# Designing a minibinder for the chaperone FliT

A tryptophan on one helix of the target meets leucine, isoleucine and glutamate side chains from the starting binder, offering both a broad aromatic face and a hydrogen bond. The target is FliT, the flagellar biosynthesis chaperone for FliD, from an unclassified Shewanella, and the binder is a helical protein of 88 residues.

Target sequence: MTSQQSALAQVNQDVAATLAALANTPSEDVNSDDLVSKLQELSLQRQNILDVLLADETLTDVSFWQEQWQLTQTFSQGAIEARDHRQSLLHAGRQTTRHINMYQSIDDNR

Starting binder: SKAEKLRKKIKKIIEKIDEMDPDEIIDFLKKLDKNELNDVLDEIFDGDFTEDQKIKMLEPLVEVAGKSFEPILKPIEKLLKKLKKKKN

Predicted complex (target, then binder):
């Protein structure tokens, strides 16, 4: 079962990378369909791994499950933000150089 | 066949994409299972559509792909609730 946790960690990294790529591919739709398809495949792989881990009654680490819960919300929200960013670029036509993607300020304390 | 009917419906949606409410498109796409969604993606990008039409369909598809992560939330929440009860 530790191999499933390692597979989960890899899939989580791949999801994050795919979401970042989607956010940075605003007007080039050909590459976007590959990224959407990849994101869908990763979500299925992730679901399958988590189902196996959920069936493992010995995996009772609260911190582990809280992390996966938080990551799931981050991934779902990240796809919404990637969609909104791409819509903004298509609509405005001018947001090309100032919107710094993955290390733009994440800490919005307002 | 079911796949053929789905492809015809997607073709009609794409032809009217400028007139349709994006939320209606998302609601339709959300109801598809994985195999049906793959058929939709294949029709969009293999079909005879303009690049503008394909681009306008991608945004609802990105949102739907993101929502495909959400079904695991409820099982995890139930497990967390159960694990936290053992502390009482």
């Amino acid at each position: 079962m530790t191999s499933q946790q390692s597979a989960l960690a890899q899939v989580n990294q791949d999801v994050a990378a795919t979401l970042a790529a989607l956010a940075n591919t605003p007007s080039e739709d050909v590459n976007s369909d590959d990224l959407v398809s990849k994101l869908q495949e990763l979500s299925l792989q992730r679901q399958n791994i988590l189902d196996v881990l959920l069936a493992d009654e010995t995996l009772t680490d609260v911190s582990f499950w809280q992390e996966q819960w938080q990551l799931t919300q981050t991934f779902s929200q990240g796809a919404i933000e990637a969609r909104d960013h791409r819509q903004s670029l298509l609509h405005a036509g001018r947001q090309t150089t100032r919107h710094i993607n993955m290390y733009q300020s994440i800490d919005d304390n307002r | 066949s079911k796949a053929e009917k789905l492809r015809k419906k997607i073709k009609k949606i794409i032809e009217k994409i400028d007139e349709m409410d994006p939320d209606e498109i998302i609601d339709f796409l959300k109801k598809l299972d994985k195999n049906e969604l793959n058929d939709v993606l294949d029709e969009i990008f293999d079909g005879d559509f303009t690049e503008d039409q394909k681009i306008k369909m991608l945004e609802p598809l990105v949102e739907v792909a993101g929502k495909s992560f959400e079904p695991i939330l409820k099982p995890i929440e139930k497990l967390l609730k159960k694990l936290k009860k053992k502390k009482n």

Binder helix 4 lies along a largely nonpolar surface that includes target L39, F75, W65 and that tryptophan, W69. Helix 3 reaches target D33, Q40 and L44. All structures and effects on binding described here are computed rather than measured. Each design makes one or more swaps in the incumbent, the best binder so far.

Design 1. Together, K34H, K67R, F69A and L73H are predicted to be strongly deleterious. The variant cannot be placed reliably on the target. In the incumbent, binder F69 sits among target V15, L39, S43, R46 and F75, while binder L73 lies against target W69. Losing that packing is a plausible cause, though no single swap can be blamed.

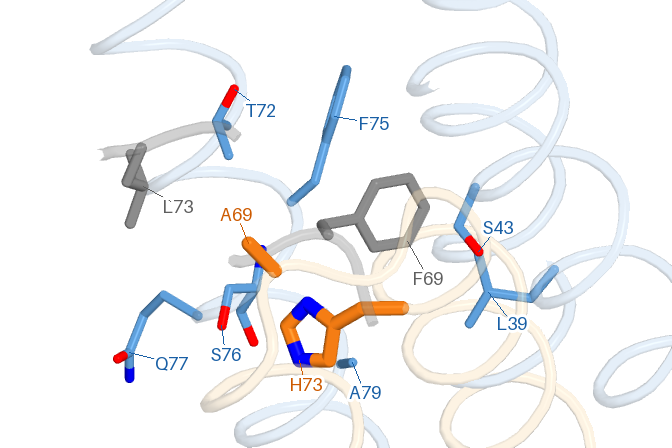
F69A and L73H, overlaid on the earlier pose near target L39, S43, T72 and F75, with old side chains gray, new ones orange and target residues blue. These views use one predicted model apiece and draw its polar contacts as dashes; the text follows the consensus of the predictions, so the two can differ.

Design 2. L41F, in helix 3, is predicted to be roughly neutral. The leucine only grazes target V36 and S37, whereas the phenylalanine rests against V36. Elsewhere, binder S68 loses its hydrogen bond to target S43, so gains and losses may cancel. The starting binder remains the incumbent.

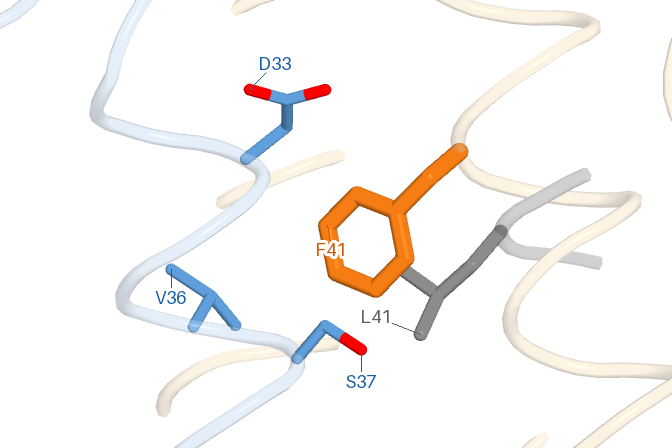
L41F beside target D33, V36 and S37.

Design 3. The helix 4 swap A65E is expected to hurt greatly. The alanine touches target L39, and with glutamate no dependable binding pose emerges. A carboxylate pressed against leucine would give up water without gaining a charged partner, which probably explains the penalty.

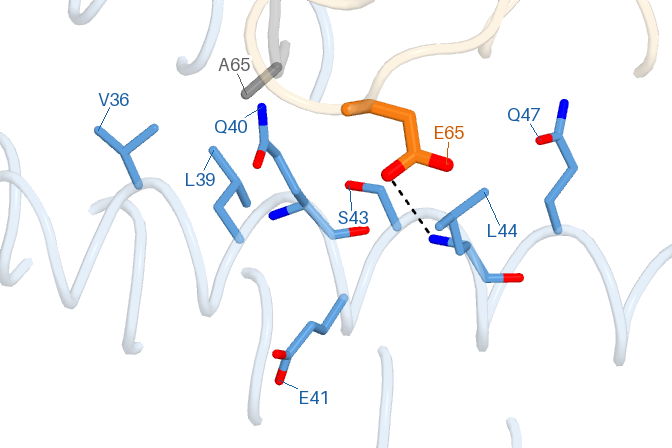
A65E near target V36, L39, Q40 and S43.

Design 4. The combination of E51K, V62L, A65I and L79K is predicted to be beneficial. Binder I65 extends the alanine's contact with target L39 to Q40. Binder K79 keeps the leucine's packing against target L54 and W65 and adds a hydrogen bond to the backbone of D56. Binder L62 shifts from target L22 and A79 to R83, while binder K51 only brushes target E28. Fuller packing and the new bond may contribute, but the credit cannot be divided. All four swaps enter the incumbent.

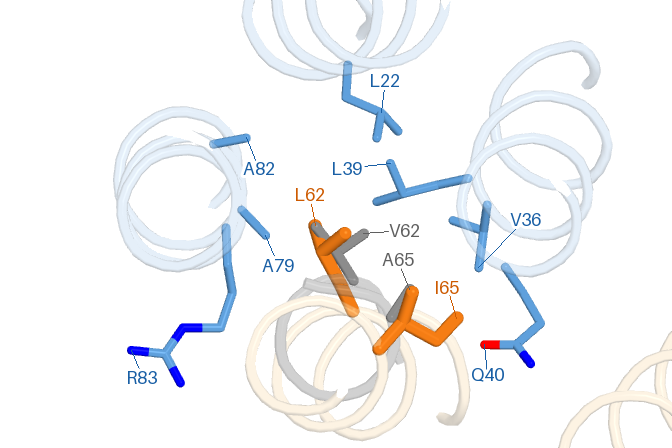
V62L and A65I among target L22, L39, Q40, A79 and R83.

Design 5. L41A, E63K, K79E and L80I are expected to hurt severely as a set. No reliable pose is found, leaving only the old contacts as evidence. E63K turns the salt bridge partner of target R83 into a like charge, K79E puts an acid near target D56, and L41A shortens a side chain that meets target Q40. Repulsion is a reasonable suspect, although L80I also alters a residue lying against target W65.

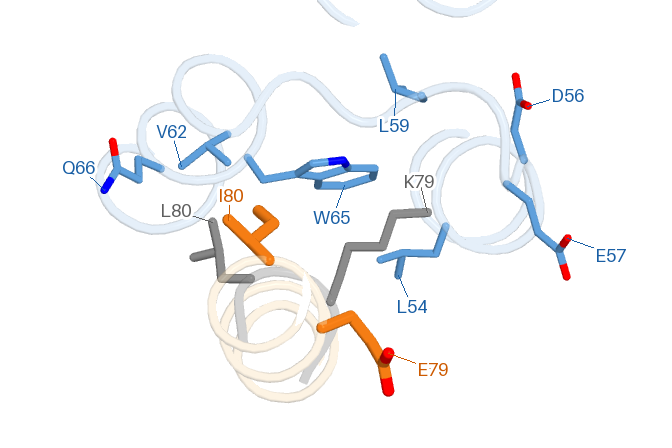
L80I and K79E, overlaid on the earlier pose near target L54, D56, W65 and Q66.

Design 6. A deleterious effect is predicted for K56E, I65Q, I76L and E77Q. Binder E56 gains a salt bridge to target R94, binder Q65 hydrogen bonds to target Q40, and binder L76 keeps the isoleucine's neighbours. However, binder Q77 lacks the glutamate's hydrogen bond to target W69, and binder K34 loses contacts with target Q40, L44 and Q47. The new polar bonds apparently do not repay these losses.

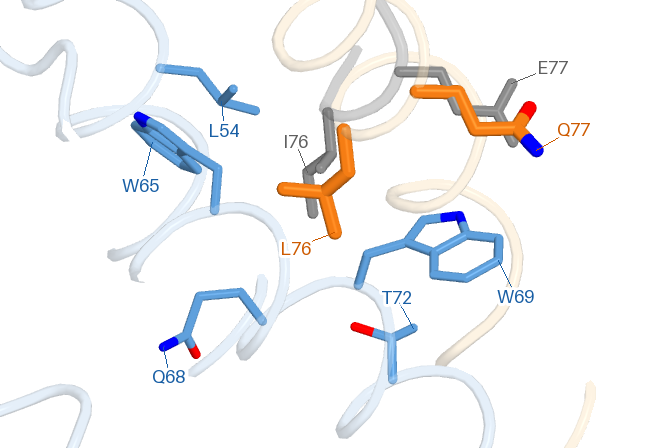
I76L and E77Q beside target W65, Q68 and W69.

Design 7. F45K, in helix 3, is predicted to be strongly beneficial. The phenylalanine lies against target D33, an acidic partner for a nonpolar ring. Lysine preserves that contact and forms a salt bridge with target D34. Binder K54 also pairs with target D33, and binder L41 and P75 gain packing against target V36 and L54, respectively. Charge complementarity is the likely explanation, and K45 joins the incumbent.

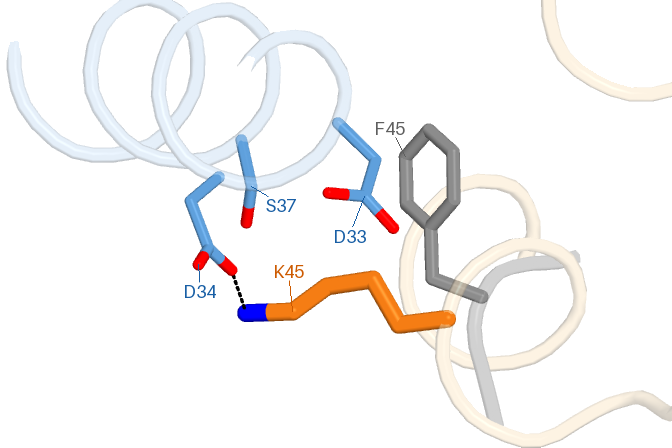
F45K next to target D33, D34 and S37.

Design 8. On its own, I72Q is expected to hurt badly. The isoleucine, in helix 4, nestles against target L50, L54 and T72. Glutamine keeps L50 but turns toward target Q47, hydrogen bonding to R46 and the backbone of S43. Binder K34, K54 and G66 lose polar contacts as well. This patch seems to reward nonpolar burial more than added hydrogen bonds.

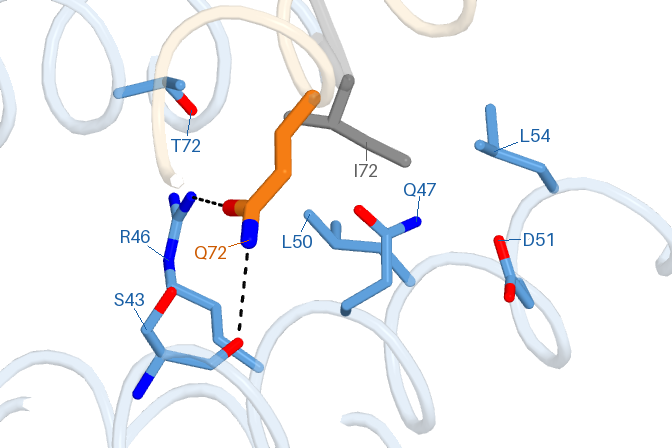
I72Q among target S43, R46, Q47, L50, L54 and T72.

Design 9. G66A is predicted to be deleterious. The backbone hydrogen bond from this helix 4 position to target S76 survives, and the new methyl group touches target S76, A79 and I80. Yet binder F69 loses target R46, and binder P75 loses target L54. Glycine may allow a close approach of the helices that even a methyl group disturbs.

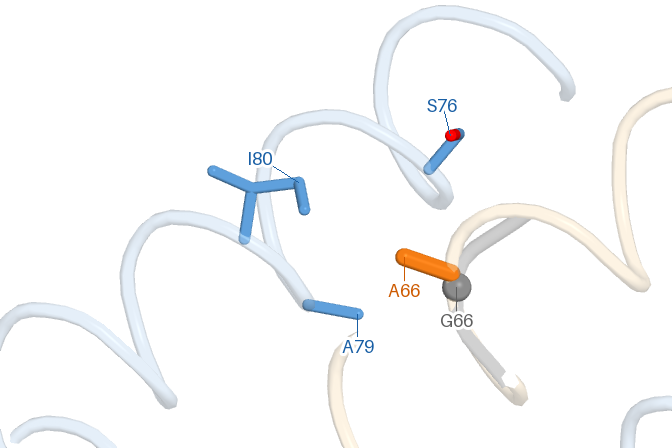
G66A near target S76, A79 and I80, with the old binder overlaid on the new pose.

Design 10. N38L, L58M, G66Q and S68L together are predicted to be highly deleterious. Both new leucines reach target L44, but binder K34 loses that residue and its hydrogen bonds to target Q40 and S43. Binder M58 retains target V36 while giving up S32 and D33, and binder Q66 trades the bond to target S76 for contact with I80. Added bulk may unseat the helices, though the individual effects are unresolved.

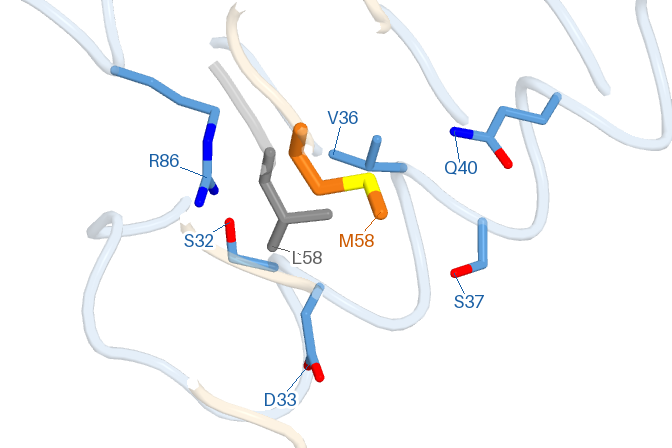
L58M beside target S32, D33 and V36.

Design 11. Combining K34L, N38V, K67F and P75R is expected to hurt greatly. Binder R75 gains a salt bridge to target D51 and binder F67 meets target I80, while binder V38 stays peripheral. Against this, binder L34 cannot make the lysine's hydrogen bond to target S43, and binder K45 and K54 lose contacts with target D33. Gains at the edge appear unable to offset disruption of the established interface.

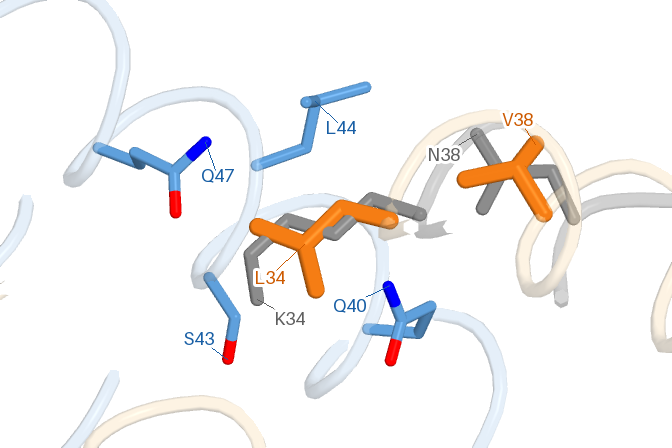
K34L and N38V near target Q40, S43, L44 and Q47.

Design 12. Taken alone, K34L is predicted to be deleterious. The helix 3 lysine lies along target S43, L44 and Q47, hydrogen bonding to S43 and, through its backbone, to Q40. Leucine keeps only target L44, suggesting that the site suits a long chain with a polar tip. The penalty is smaller than in design 11, so the other swaps there probably add harm.

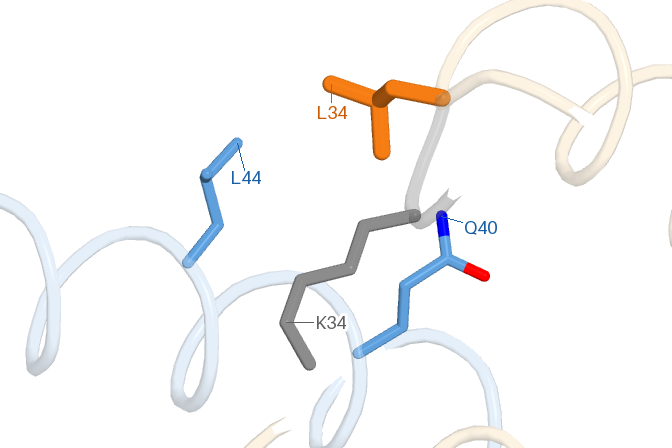
K34L beside target Q40 and L44, with the old binder overlaid on the new pose.

Design 13. A strongly deleterious outcome is predicted for L37M, K45I, G66N and L83E. Binder I45 forfeits the salt bridge to target D34, and binder E83 keeps target T60 but loses target V62. Binder M37 still meets target Q40, while binder N66 contacts target S76 and A79. Designs 7 and 9 make the loss of the lysine and the glycine plausible causes.

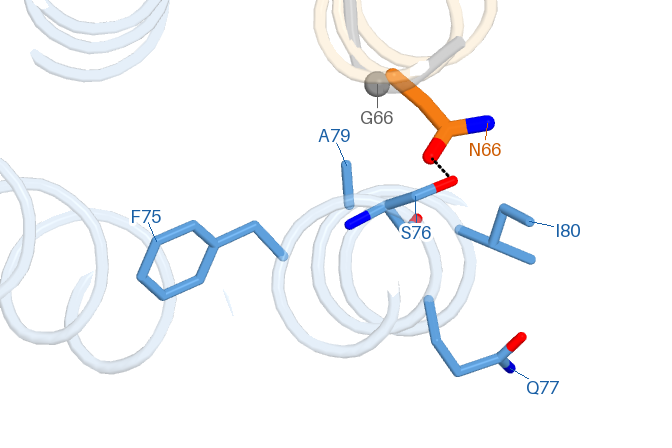
G66N near target S76, A79 and I80.

Design 14. L80I should be about neutral, according to the prediction. Near the end of helix 4, the isoleucine maintains contact with target W65 and Q66 but releases target V62, which binder K84 now touches. This tolerance suggests that the trouble in design 5 comes from its other swaps. The incumbent keeps leucine.

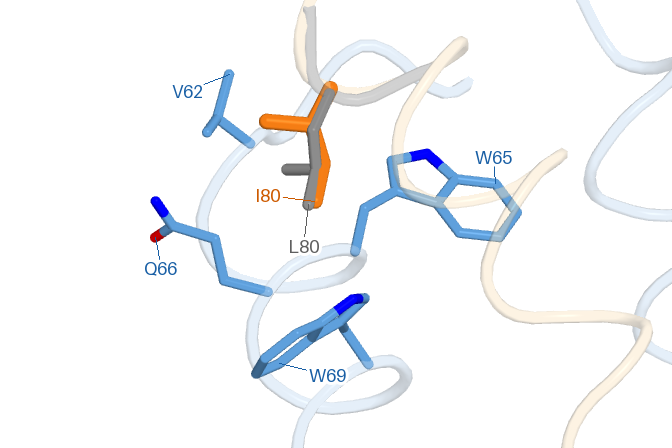
L80I among target V62, W65, Q66 and W69.

Design 15. The set L37Y, K45E, I65A and G66A is expected to hurt severely. Binder E45 places a negative charge beside target D33 and D34, replacing a salt bridge with likely repulsion. Binder A65 no longer reaches target Q40, although binder Y37 still does. G66A is already unfavorable alone, so the charge reversal cannot take all the blame.

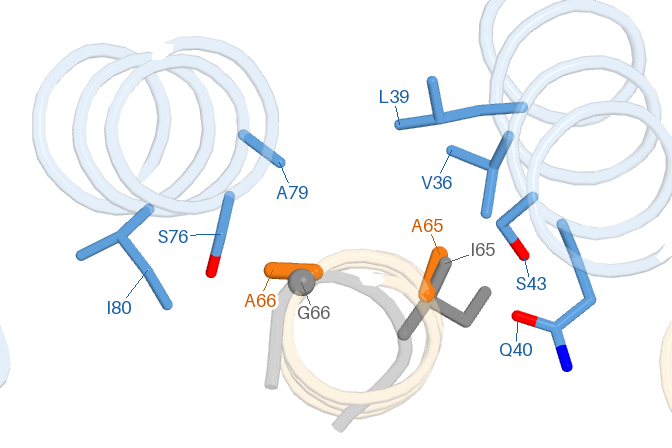
I65A and G66A near target L39, Q40, S76, A79 and I80.

Design 16. L62T, I65V, E70R and K79R are jointly predicted to be deleterious. Binder R79 adds a salt bridge to target E57 and hydrogen bonds to the backbone of target L54 and L59, and binder V65 keeps the isoleucine's partners. However, binder T62 withdraws from target A79 and R83, and binder R70 lacks the glutamate's hydrogen bond to target S76. These losses may outweigh the richer bonding at the target's loop.

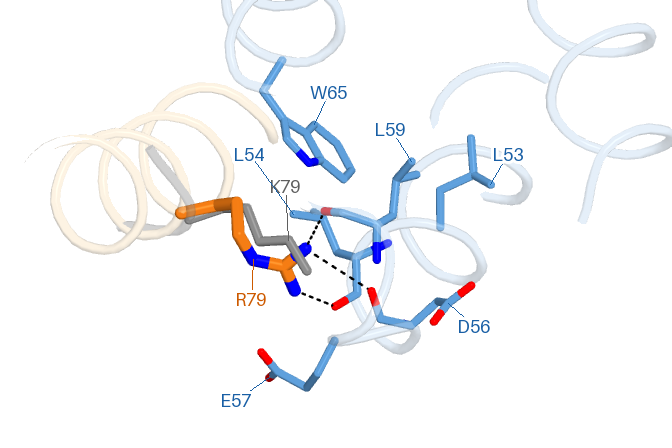
K79R beside target L54, D56, E57, L59 and W65.

Design 17. Making I65R, E70N, I72R and L80E at once is expected to hurt greatly. The variant has no trustworthy pose. Three swaps put charges where nonpolar side chains meet target L39, L50 and W65, among others, and E70N alters a hydrogen bond partner of target S76. The cost of burying charge is a likely cause, consistent with designs 3 and 8.

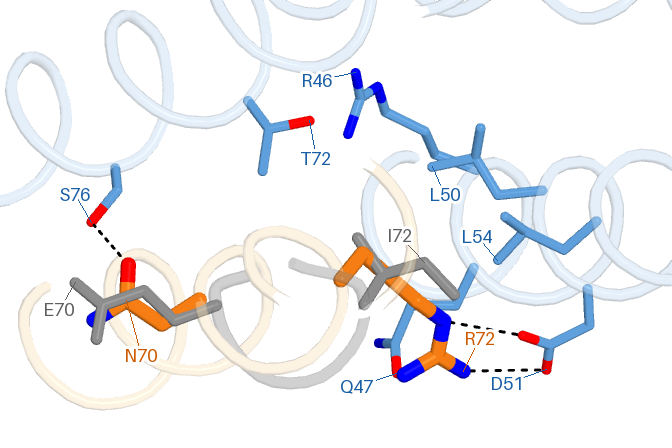
I72R and E70N near target L50, L54, T72 and S76.

Design 18. The prediction for K79N is essentially neutral. Asparagine stays against target L54 but loses the contact with target W65 and the hydrogen bond to the backbone of D56. Those interactions therefore seem dispensable, which cautions against crediting that bond for design 4. The incumbent retains lysine.

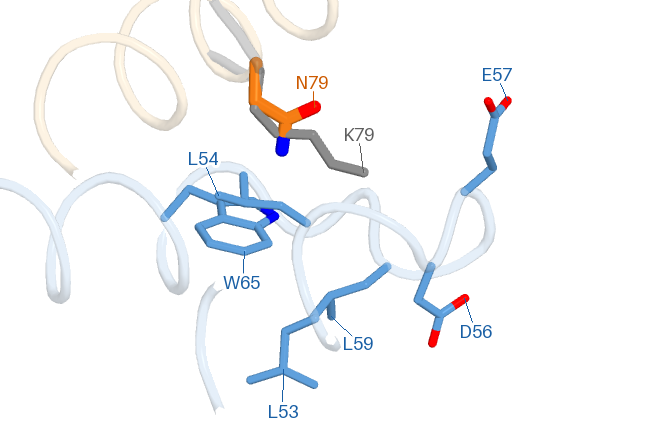
K79N beside target L54, D56 and W65.

The best binder overall is design 7, which carries F45K, E51K, V62L, A65I and L79K. Its interface is modelled with confidence, and its swaps together are predicted to be strongly beneficial relative to the start.

Final binder: SKAEKLRKKIKKIIEKIDEMDPDEIIDFLKKLDKNELNDVLDEIKDGDFTKDQKIKMLEPLLEVIGKSFEPILKPIEKKLKKLKKKKN

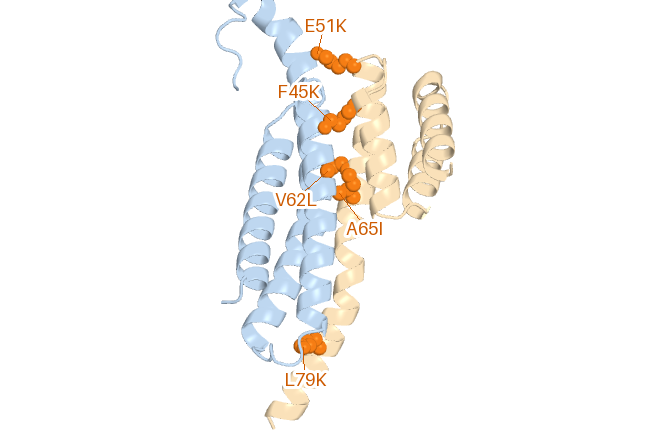
The final complex, with the target pale blue, the binder pale orange and side chains that differ from the start as orange spheres.

Against FliT, the predictions favor a nonpolar face on binder helix 4. Binder I65 covers target L39, binder F69 fills the pocket around target V15 and F75, and binder I72 meets target L50 and L54. Binder L73, I76 and L80 continue this face over the target's tryptophans. Single swaps support nonpolar side chains at binder positions 65 and 72, whereas the case for F69 rests on its contacts and one combined design. Glycine is preferred at binder position 66, opposite target S76.

Around this core, the predictions favor lysine at binder position 45, facing target D33 and D34, and at binder position 34, reaching target S43. Binder E63, E70 and E77 have suitable partners in target R83, S76 and W69, though none is tested alone. The binder tolerates phenylalanine at 41, asparagine at 79 and isoleucine at 80. The changes to avoid, on these predictions, are polar or charged groups in the nonpolar face, added bulk at position 66, and like charges opposite the target's charged residues, even when such swaps create new contacts.